# Fitting a minibinder to a bacterial YbhB/YbcL protein

The surface this binder covers is made almost entirely of loops, with aromatic rings, prolines and cysteines set among charged side chains. It belongs to a bacterial Raf kinase inhibitor-like protein of the YbhB/YbcL family. The binder is a helical protein of 91 residues that starts out meeting the target mainly through helix 2.

Target sequence: MSLQIESSFAPGGSISKKHTCEGSDSSPPLSWSGVPESTKSLVLIVDDPDAPDPQKPQRVFVHWVLYNLPNDSDGLPEGATASNLPPGAREGRNDWDRVGYGGPCPPIGRHRYFHKLYALDTVLPDLGAAKKADVERAMEGHVLENVELVGTYEKE

Starting binder sequence: SEEERLRRRRISLLRNAIDYLEAYKNGEGDKSEYAVNILQHLQAALNKMREEDYEELEEILEKAIEEIKDDMSKEMVEYFMEKLRKLKEKQ

Computed backbone of the complex, before any changes:
Amino acid sequence: MSLQIESSFAPGGSISKKHTCEGSDSSPPLSWSGVPESTKSLVLIVDDPDAPDPQKPQRVFVHWVLYNLPNDSDGLPEGATASNLPPGAREGRNDWDRVGYGGPCPPIGRHRYFHKLYALDTVLPDLGAAKKADVERAMEGHVLENVELVGTYEKE
Amino acid sequence: SEEERLRRRRISLLRNAIDYLEAYKNGEGDKSEYAVNILQHLQAALNKMREEDYEELEEILEKAIEEIKDDMSKEMVEYFMEKLRKLKEKQ
Repeated sequence: MSLQIESSFAPGGSISKKHTCEGSDSSPPLSWSGVPESTKSLVLIVDDPDAPDPQKPQRVFVHWVLYNLPNDSDGLPEGATASNLPPGAREGRNDWDRVGYGGPCPPIGRHRYFHKLYALDTVLPDLGAAKKADVERAMEGHVLENVELVGTYEKE
Repeated sequence: SEEERLRRRRISLLRNAIDYLEAYKNGEGDKSEYAVNILQHLQAALNKMREEDYEELEEILEKAIEEIKDDMSKEMVEYFMEKLRKLKEKQ
């Protein structure tokens, strides 16, 4: 079975308000399966290519960066924070200039939020509160498999 | 308290928006990055804004959305910065 990732929303479906800046801004629950046997760690990156306006996007906005998730992990609880992450997992810095999860807050139109999971053949060095680009650079040449789940959100 | 936490969050979001407006005005780095950050932070601040200030911030955000389409003038950026500074001070 290949790598798969699921949440409380269907692929292409709406992300619940509680996971956004209009609610409690808590991370959605995630579950994954089909992690390749040779995997040494996982990376999760959540980002939005439609900012600030899907009809005139200007940059990718990063919402969550996690690296060194254990190879035997199978997901994250709703409201994942430093206190309940799997052992060894490290949080990077999002484009809210904070460590951890920051939810959808689209000012214009309906944005897509890509929940990208990467299975790596290595454990990354401690990069600190790394940005997405730092993690992507470190995982170059080490990605065994990747998968994505797309959720959407538009302000009410 | 949760009320104090929300107040600090509103102040932080407004400060960040002001800083990105200043960077946008000064032309340092990527204007597109600053424009996105301005709008995203204003939207987040609006969602946490107290009832009495909500309409004022909403008008600022709507105007900023309109102005960014045509590359905000330095004068318009100064206007937004001044309005947001006063709003931040009231929190």

All structures and binding outcomes here are computed estimates, and none has been measured. Each variant makes one or more replacements in the working design, the best binder up to that point, and is compared with it.

## 1. What does E33K+Q43I do to the starting design?

Prediction: E33K+Q43I ranks far lower, and the starting design stays. On binder helix 2, E33 lay against target R59, while Q43 touched target C105 and P107 and hydrogen-bonded to K155. The variant cannot be placed reliably, so its contacts are unknown. Lysine may repel the arginine, and isoleucine's side chain cannot hydrogen-bond, but the two effects are not separated.

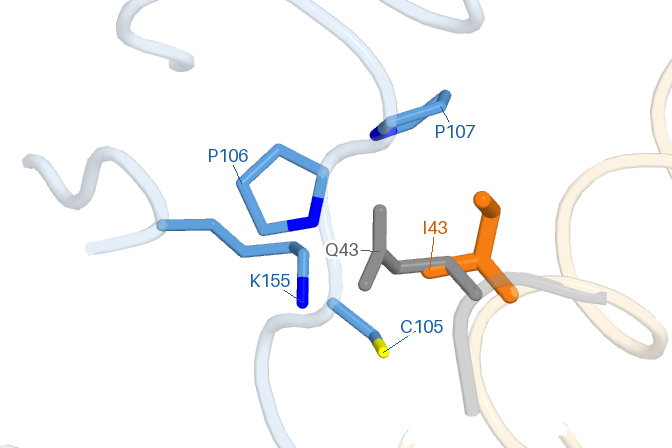
Q43I beside target C105, P107 and K155, with the old side chain gray, the new one orange and target residues blue. In every panel, a dashed line is a polar contact in that particular model; only those that persist from model to model count as bonds in the text.

## 2. How does Q40M+M76L fare?

Prediction: With Q40M+M76L, predicted binding is stronger, and this becomes the working design. On helix 2, binder M40 keeps glutamine's contacts with target F61 and W96 and also reaches P107. A flexible, nonpolar chain plausibly suits these rings better than an amide does. Binder position 76, on helix 4, has no lasting target contact before or after, which points toward M40 without proving it responsible.

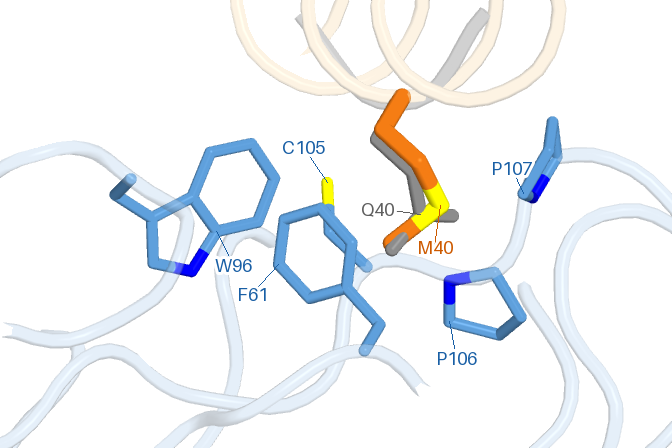
Q40M among target F61, W96 and P107.

## 3. What follows from H41Y+Q43M?

Prediction: H41Y+Q43M is predicted to be very damaging and is dropped. Binder Y41 stays against target W96, as histidine did, and adds a hydrogen bond to the backbone of target D95. Binder M43, however, keeps only target P107, losing C105 and the bond to K155. The whole binder shifts, and helix 2 gives up contacts with target A51 and P52. A new hydrogen bond need not mean a better overall fit.

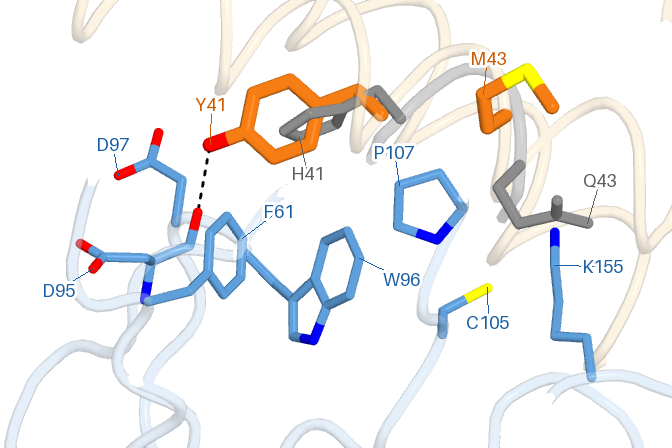
H41Y and Q43M with target D95, W96, C105, P107 and K155.

## 4. Where does V36S+K48Y rank?

Prediction: V36S+K48Y ranks far below the working design and is set aside. On helix 2, binder V36 nestled among target A51, P52, Q58 and R59, and binder K48 hydrogen-bonded to the backbone of target G23. No dependable arrangement emerges for the variant. Serine probably fills valine's nonpolar niche poorly, though the bulky tyrosine could also be responsible.

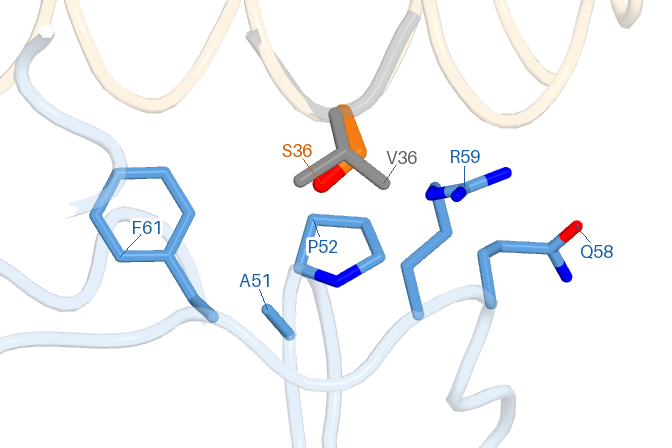
V36S laid onto the earlier design's pose, near target A51, P52, Q58 and R59.

## 5. What does M40S do alone?

Prediction: M40S makes the modelled interaction much weaker, so methionine stays. Binder S40 still touches target F61 and W96 but no longer reaches P107. This single replacement shows that position 40 matters: a short, polar side chain probably covers too little of the nonpolar surface there.

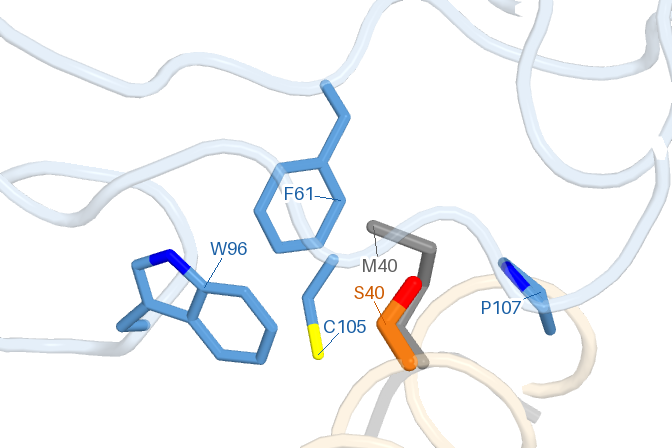
M40S beside target F61, W96 and P107.

## 6. What happens with M40E+Q43E?

Prediction: By the model, M40E+Q43E is much less likely to bind, and it is not kept. Binder M40 met target F61, W96 and P107, and binder Q43 met target C105, P107 and K155. The variant's placement is too uncertain to describe new contacts. Burying a negative charge against the aromatic rings is a likely cost, although neither glutamate is tested alone.

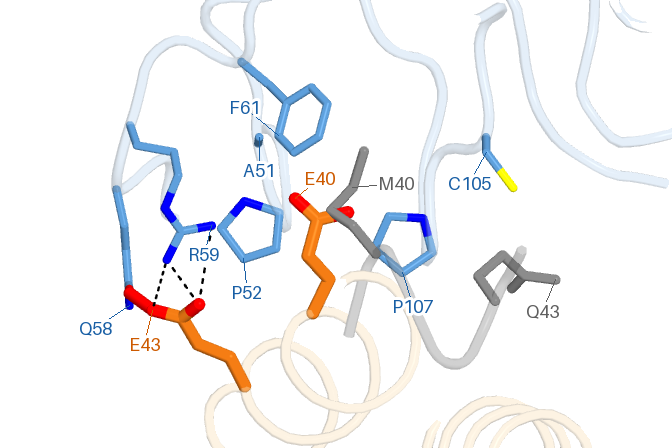
M40E and Q43E with target R59, F61, C105 and P107.

## 7. How does N37Y+I65Y compare?

Prediction: N37Y+I65Y ranks lower, leaving the working design unchanged. On helix 2, binder N37 only grazed target F61 and D95, whereas tyrosine rests against both. On helix 3, binder Y65 loses isoleucine's contact with target I108. Binder L39 also parts from target P107, and binder Q43 loses its bond to target K155. These losses may outweigh the added packing, so the ring's own value at 37 remains open.

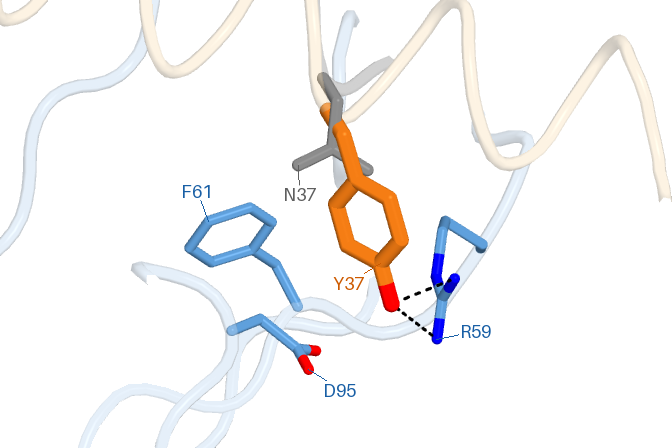
N37Y beside target R59, F61 and D95.

## 8. What is the effect of R9I+M40D?

Prediction: Predicted binding is far weaker for R9I+M40D, which is discarded. On helix 1, binder R9 lay against target R98, so isoleucine removes a pairing of like charges. Aspartate, however, puts a short, charged group where binder M40 met the target's rings. The model finds no trustworthy complex, and the earlier results at position 40 make aspartate the likelier cause.

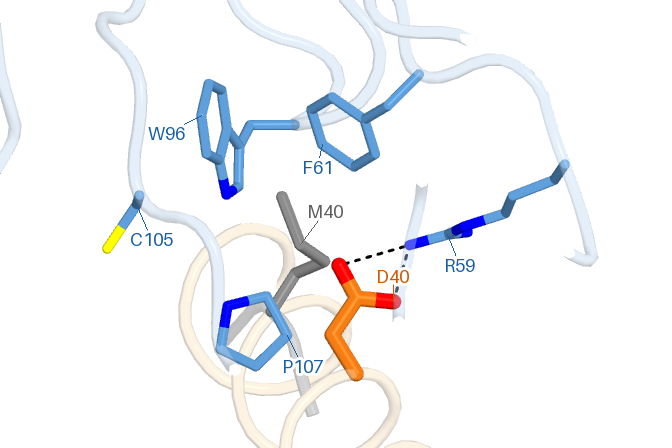
M40D with target F61, W96 and P107.

## 9. What does N47V change?

Prediction: N47V is predicted to be advantageous and joins the working design. Toward the end of helix 2, binder N47 touched target C21, and valine touches both C21 and E22. The gain belongs to this replacement alone. A compact nonpolar group may fit the cysteine and the glutamate's carbon atoms better than an amide that must shed water.

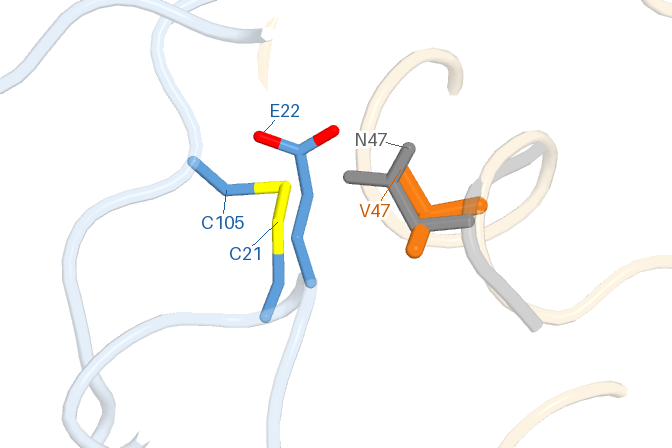
N47V beside target C21, E22 and C105.

## 10. How does the model respond to D30P+I65A?

Prediction: D30P+I65A ranks about the same and is not carried forward. In a binder loop, P30 loses aspartate's salt bridge to target R59, and on helix 3, binder A65 falls short of target I108. Binder Q43 also loses its bond to target K155. These contacts may be dispensable, or offset by new ones such as a hydrogen bond from binder N37 to target R59.

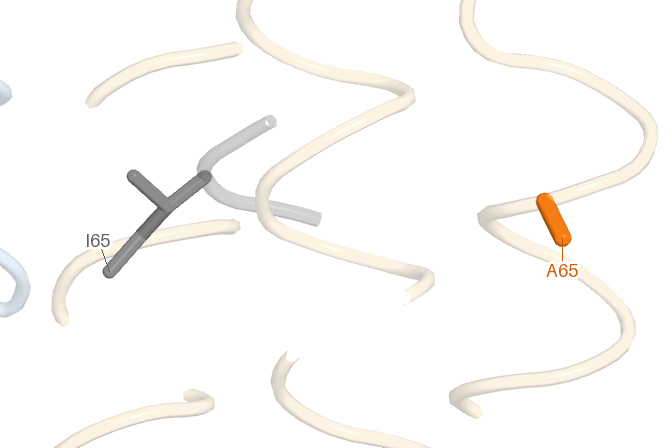
I65A with the old binder laid onto the new pose and no target residue near enough to draw.

## 11. What comes of A23K+N37F?

Prediction: The modelled interaction gets stronger with A23K+N37F, and both replacements enter the working design. Binder position 23, on helix 1, makes no consistent target contact either way. Binder F37 lies against target R59, F61 and D95, where asparagine only brushed the last two. Its ring plausibly offers a broad face to the target's phenylalanine and arginine, though its contribution is not isolated.

Contacts also move elsewhere. The backbone of binder D71 now bonds to target Q58 and binder L76 reaches target P52, while helix 2 loses contacts with target A51 and P52.

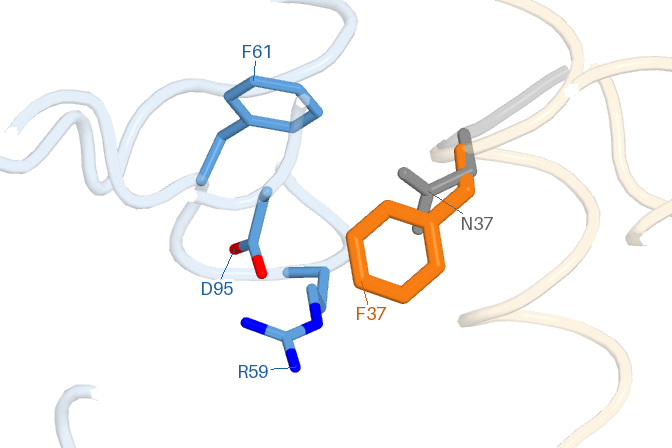
N37F beside target R59, F61 and D95.

## 12. How does M40V+E75V fare?

Prediction: M40V+E75V weakens predicted binding and is left behind. Binder V40 touches target F61 and W96, as methionine does, and also P107, which methionine by now does not. On helix 4, E75V removes a negative charge near target D53. Despite these apparent gains, binder S32, V36 and D71 all lose contacts with target Q58. The shorter, branched valine at 40 may seat the helix differently, but either replacement could contribute.

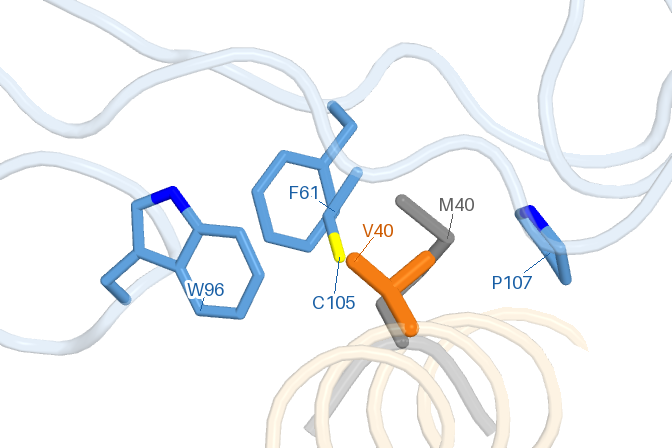
M40V among target F61, W96 and P107.

## 13. Where does F37N+Q43E rank?

Prediction: F37N+Q43E is roughly level with the working design, which stays. Binder N37 trades the ring's packing for a hydrogen bond to target R59. Binder E43 leaves target C105 and P106, keeps P107 and forms a salt bridge with K155. That charge pair may compensate for the lost ring. Since glutamate can be accommodated at 43, M40E looks the likelier problem in variant 6.

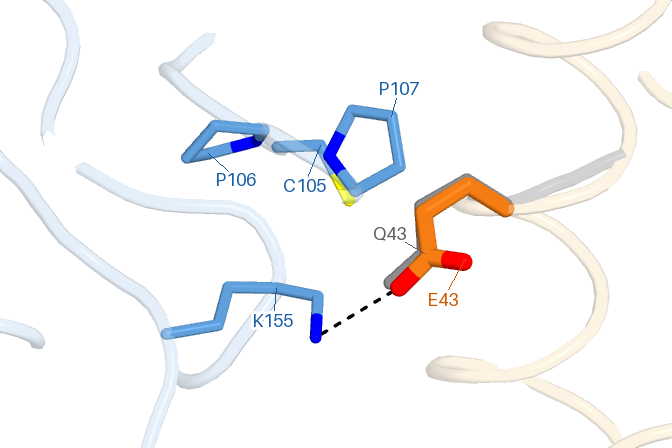
Q43E beside target C105, P106, P107 and K155.

## 14. What does R9L do alone?

Prediction: R9L is predicted to be tolerated, with no clear gain, and is not adopted. Binder L9 keeps arginine's contact with target R98 while removing the like charge. The repulsion apparently costs little, perhaps because water screens it.

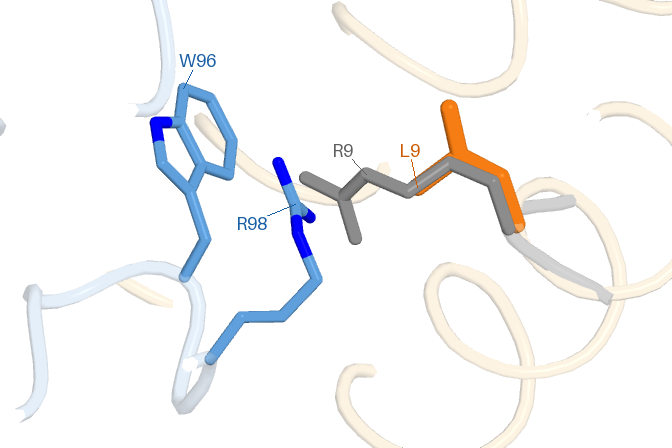
R9L near target W96 and R98.

## 15. What happens with Q43M+D71P?

Prediction: Q43M+D71P ranks far lower and is rejected. Binder M43 touches target P107 and K155 but gives up glutamine's contacts with C105 and P106. In a binder loop, P71 loses the backbone hydrogen bond to target Q58, and binder S32 loses its bond to Q58 too. Proline may reshape the loop, and methionine may suit position 43 poorly; their shares cannot be told apart.

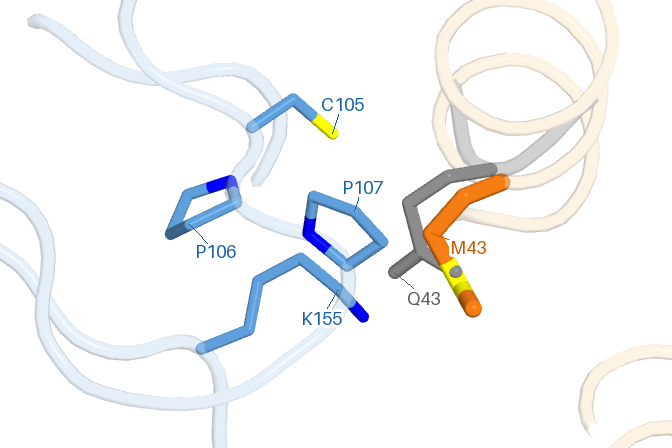
Q43M beside target C105, P106, P107 and K155.

## 16. How does F37W+Y79W compare?

Prediction: F37W+Y79W is less likely to bind, by the model, and is not kept. Binder W37 meets the same target residues as phenylalanine: R59, F61 and D95. On helix 4, binder Y79 lay against target P107, I108 and K155, whereas W79 holds no stable contact. Hydrogen bonds to target Q58 also disappear. The lost helix 4 packing is a plausible cause, though the larger ring at 37 may also disturb the fit.

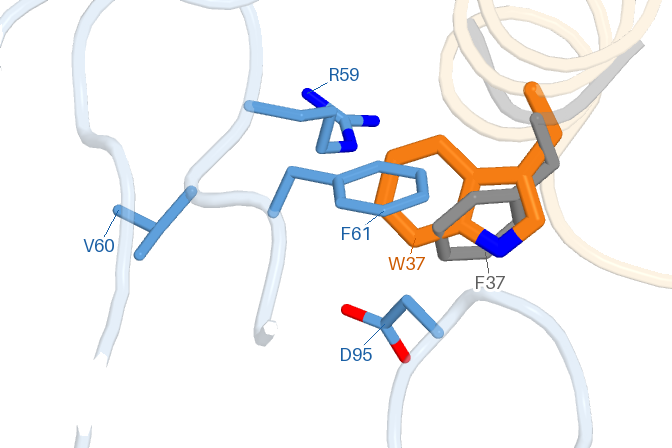
F37W with target R59, V60, F61 and D95.

## What does this target want from a binder?

The best design overall is variant 11, carrying A23K+N37F+Q40M+N47V+M76L. It ranks far higher than the start, and its interface is predicted with confidence.

Final binder sequence: SEEERLRRRRISLLRNAIDYLEKYKNGEGDKSEYAVFILMHLQAALVKMREEDYEELEEILEKAIEEIKDDMSKELVEYFMEKLRKLKEKQ

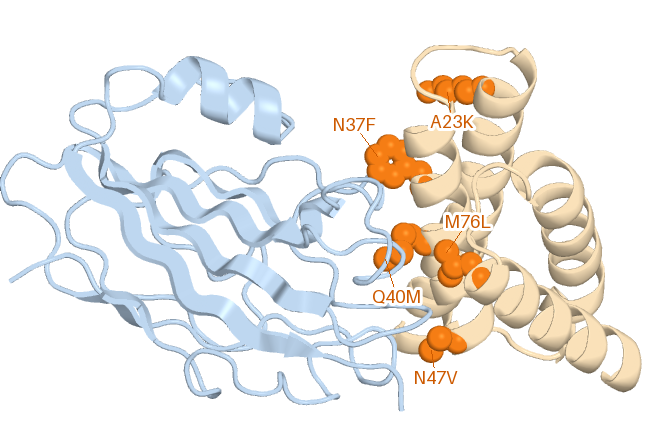
The whole final complex, with the target pale blue, the binder pale orange and side chains that differ from the start as orange spheres.

The predictions favor a largely nonpolar face on binder helix 2. The clearest evidence, from single replacements, supports a long, flexible methionine at 40 against target F61 and W96, and a compact valine at 47 against target C21 and E22. Paired replacements suggest phenylalanine at 37, beside target R59 and F61, and valine at 36, beside target Q58 and R59. At binder position 43, next to target P107 and K155, they favor a polar side chain: glutamine, or possibly glutamate.

Around this core, the favored model has binder L13, H41 and A44 against target W96, and binder L76, Y79 and F80 over target P107. Hydrogen bonds from binder S32 and D71 to target Q58 look worth preserving, since every variant that loses them ranks lower.

The predictions argue against small polar or acidic residues at binder position 40 and, less certainly, against nonpolar residues at 43, serine at 36, proline at 71 and tryptophan at 79. Removing the like charge near target R98 brings no clear predicted benefit.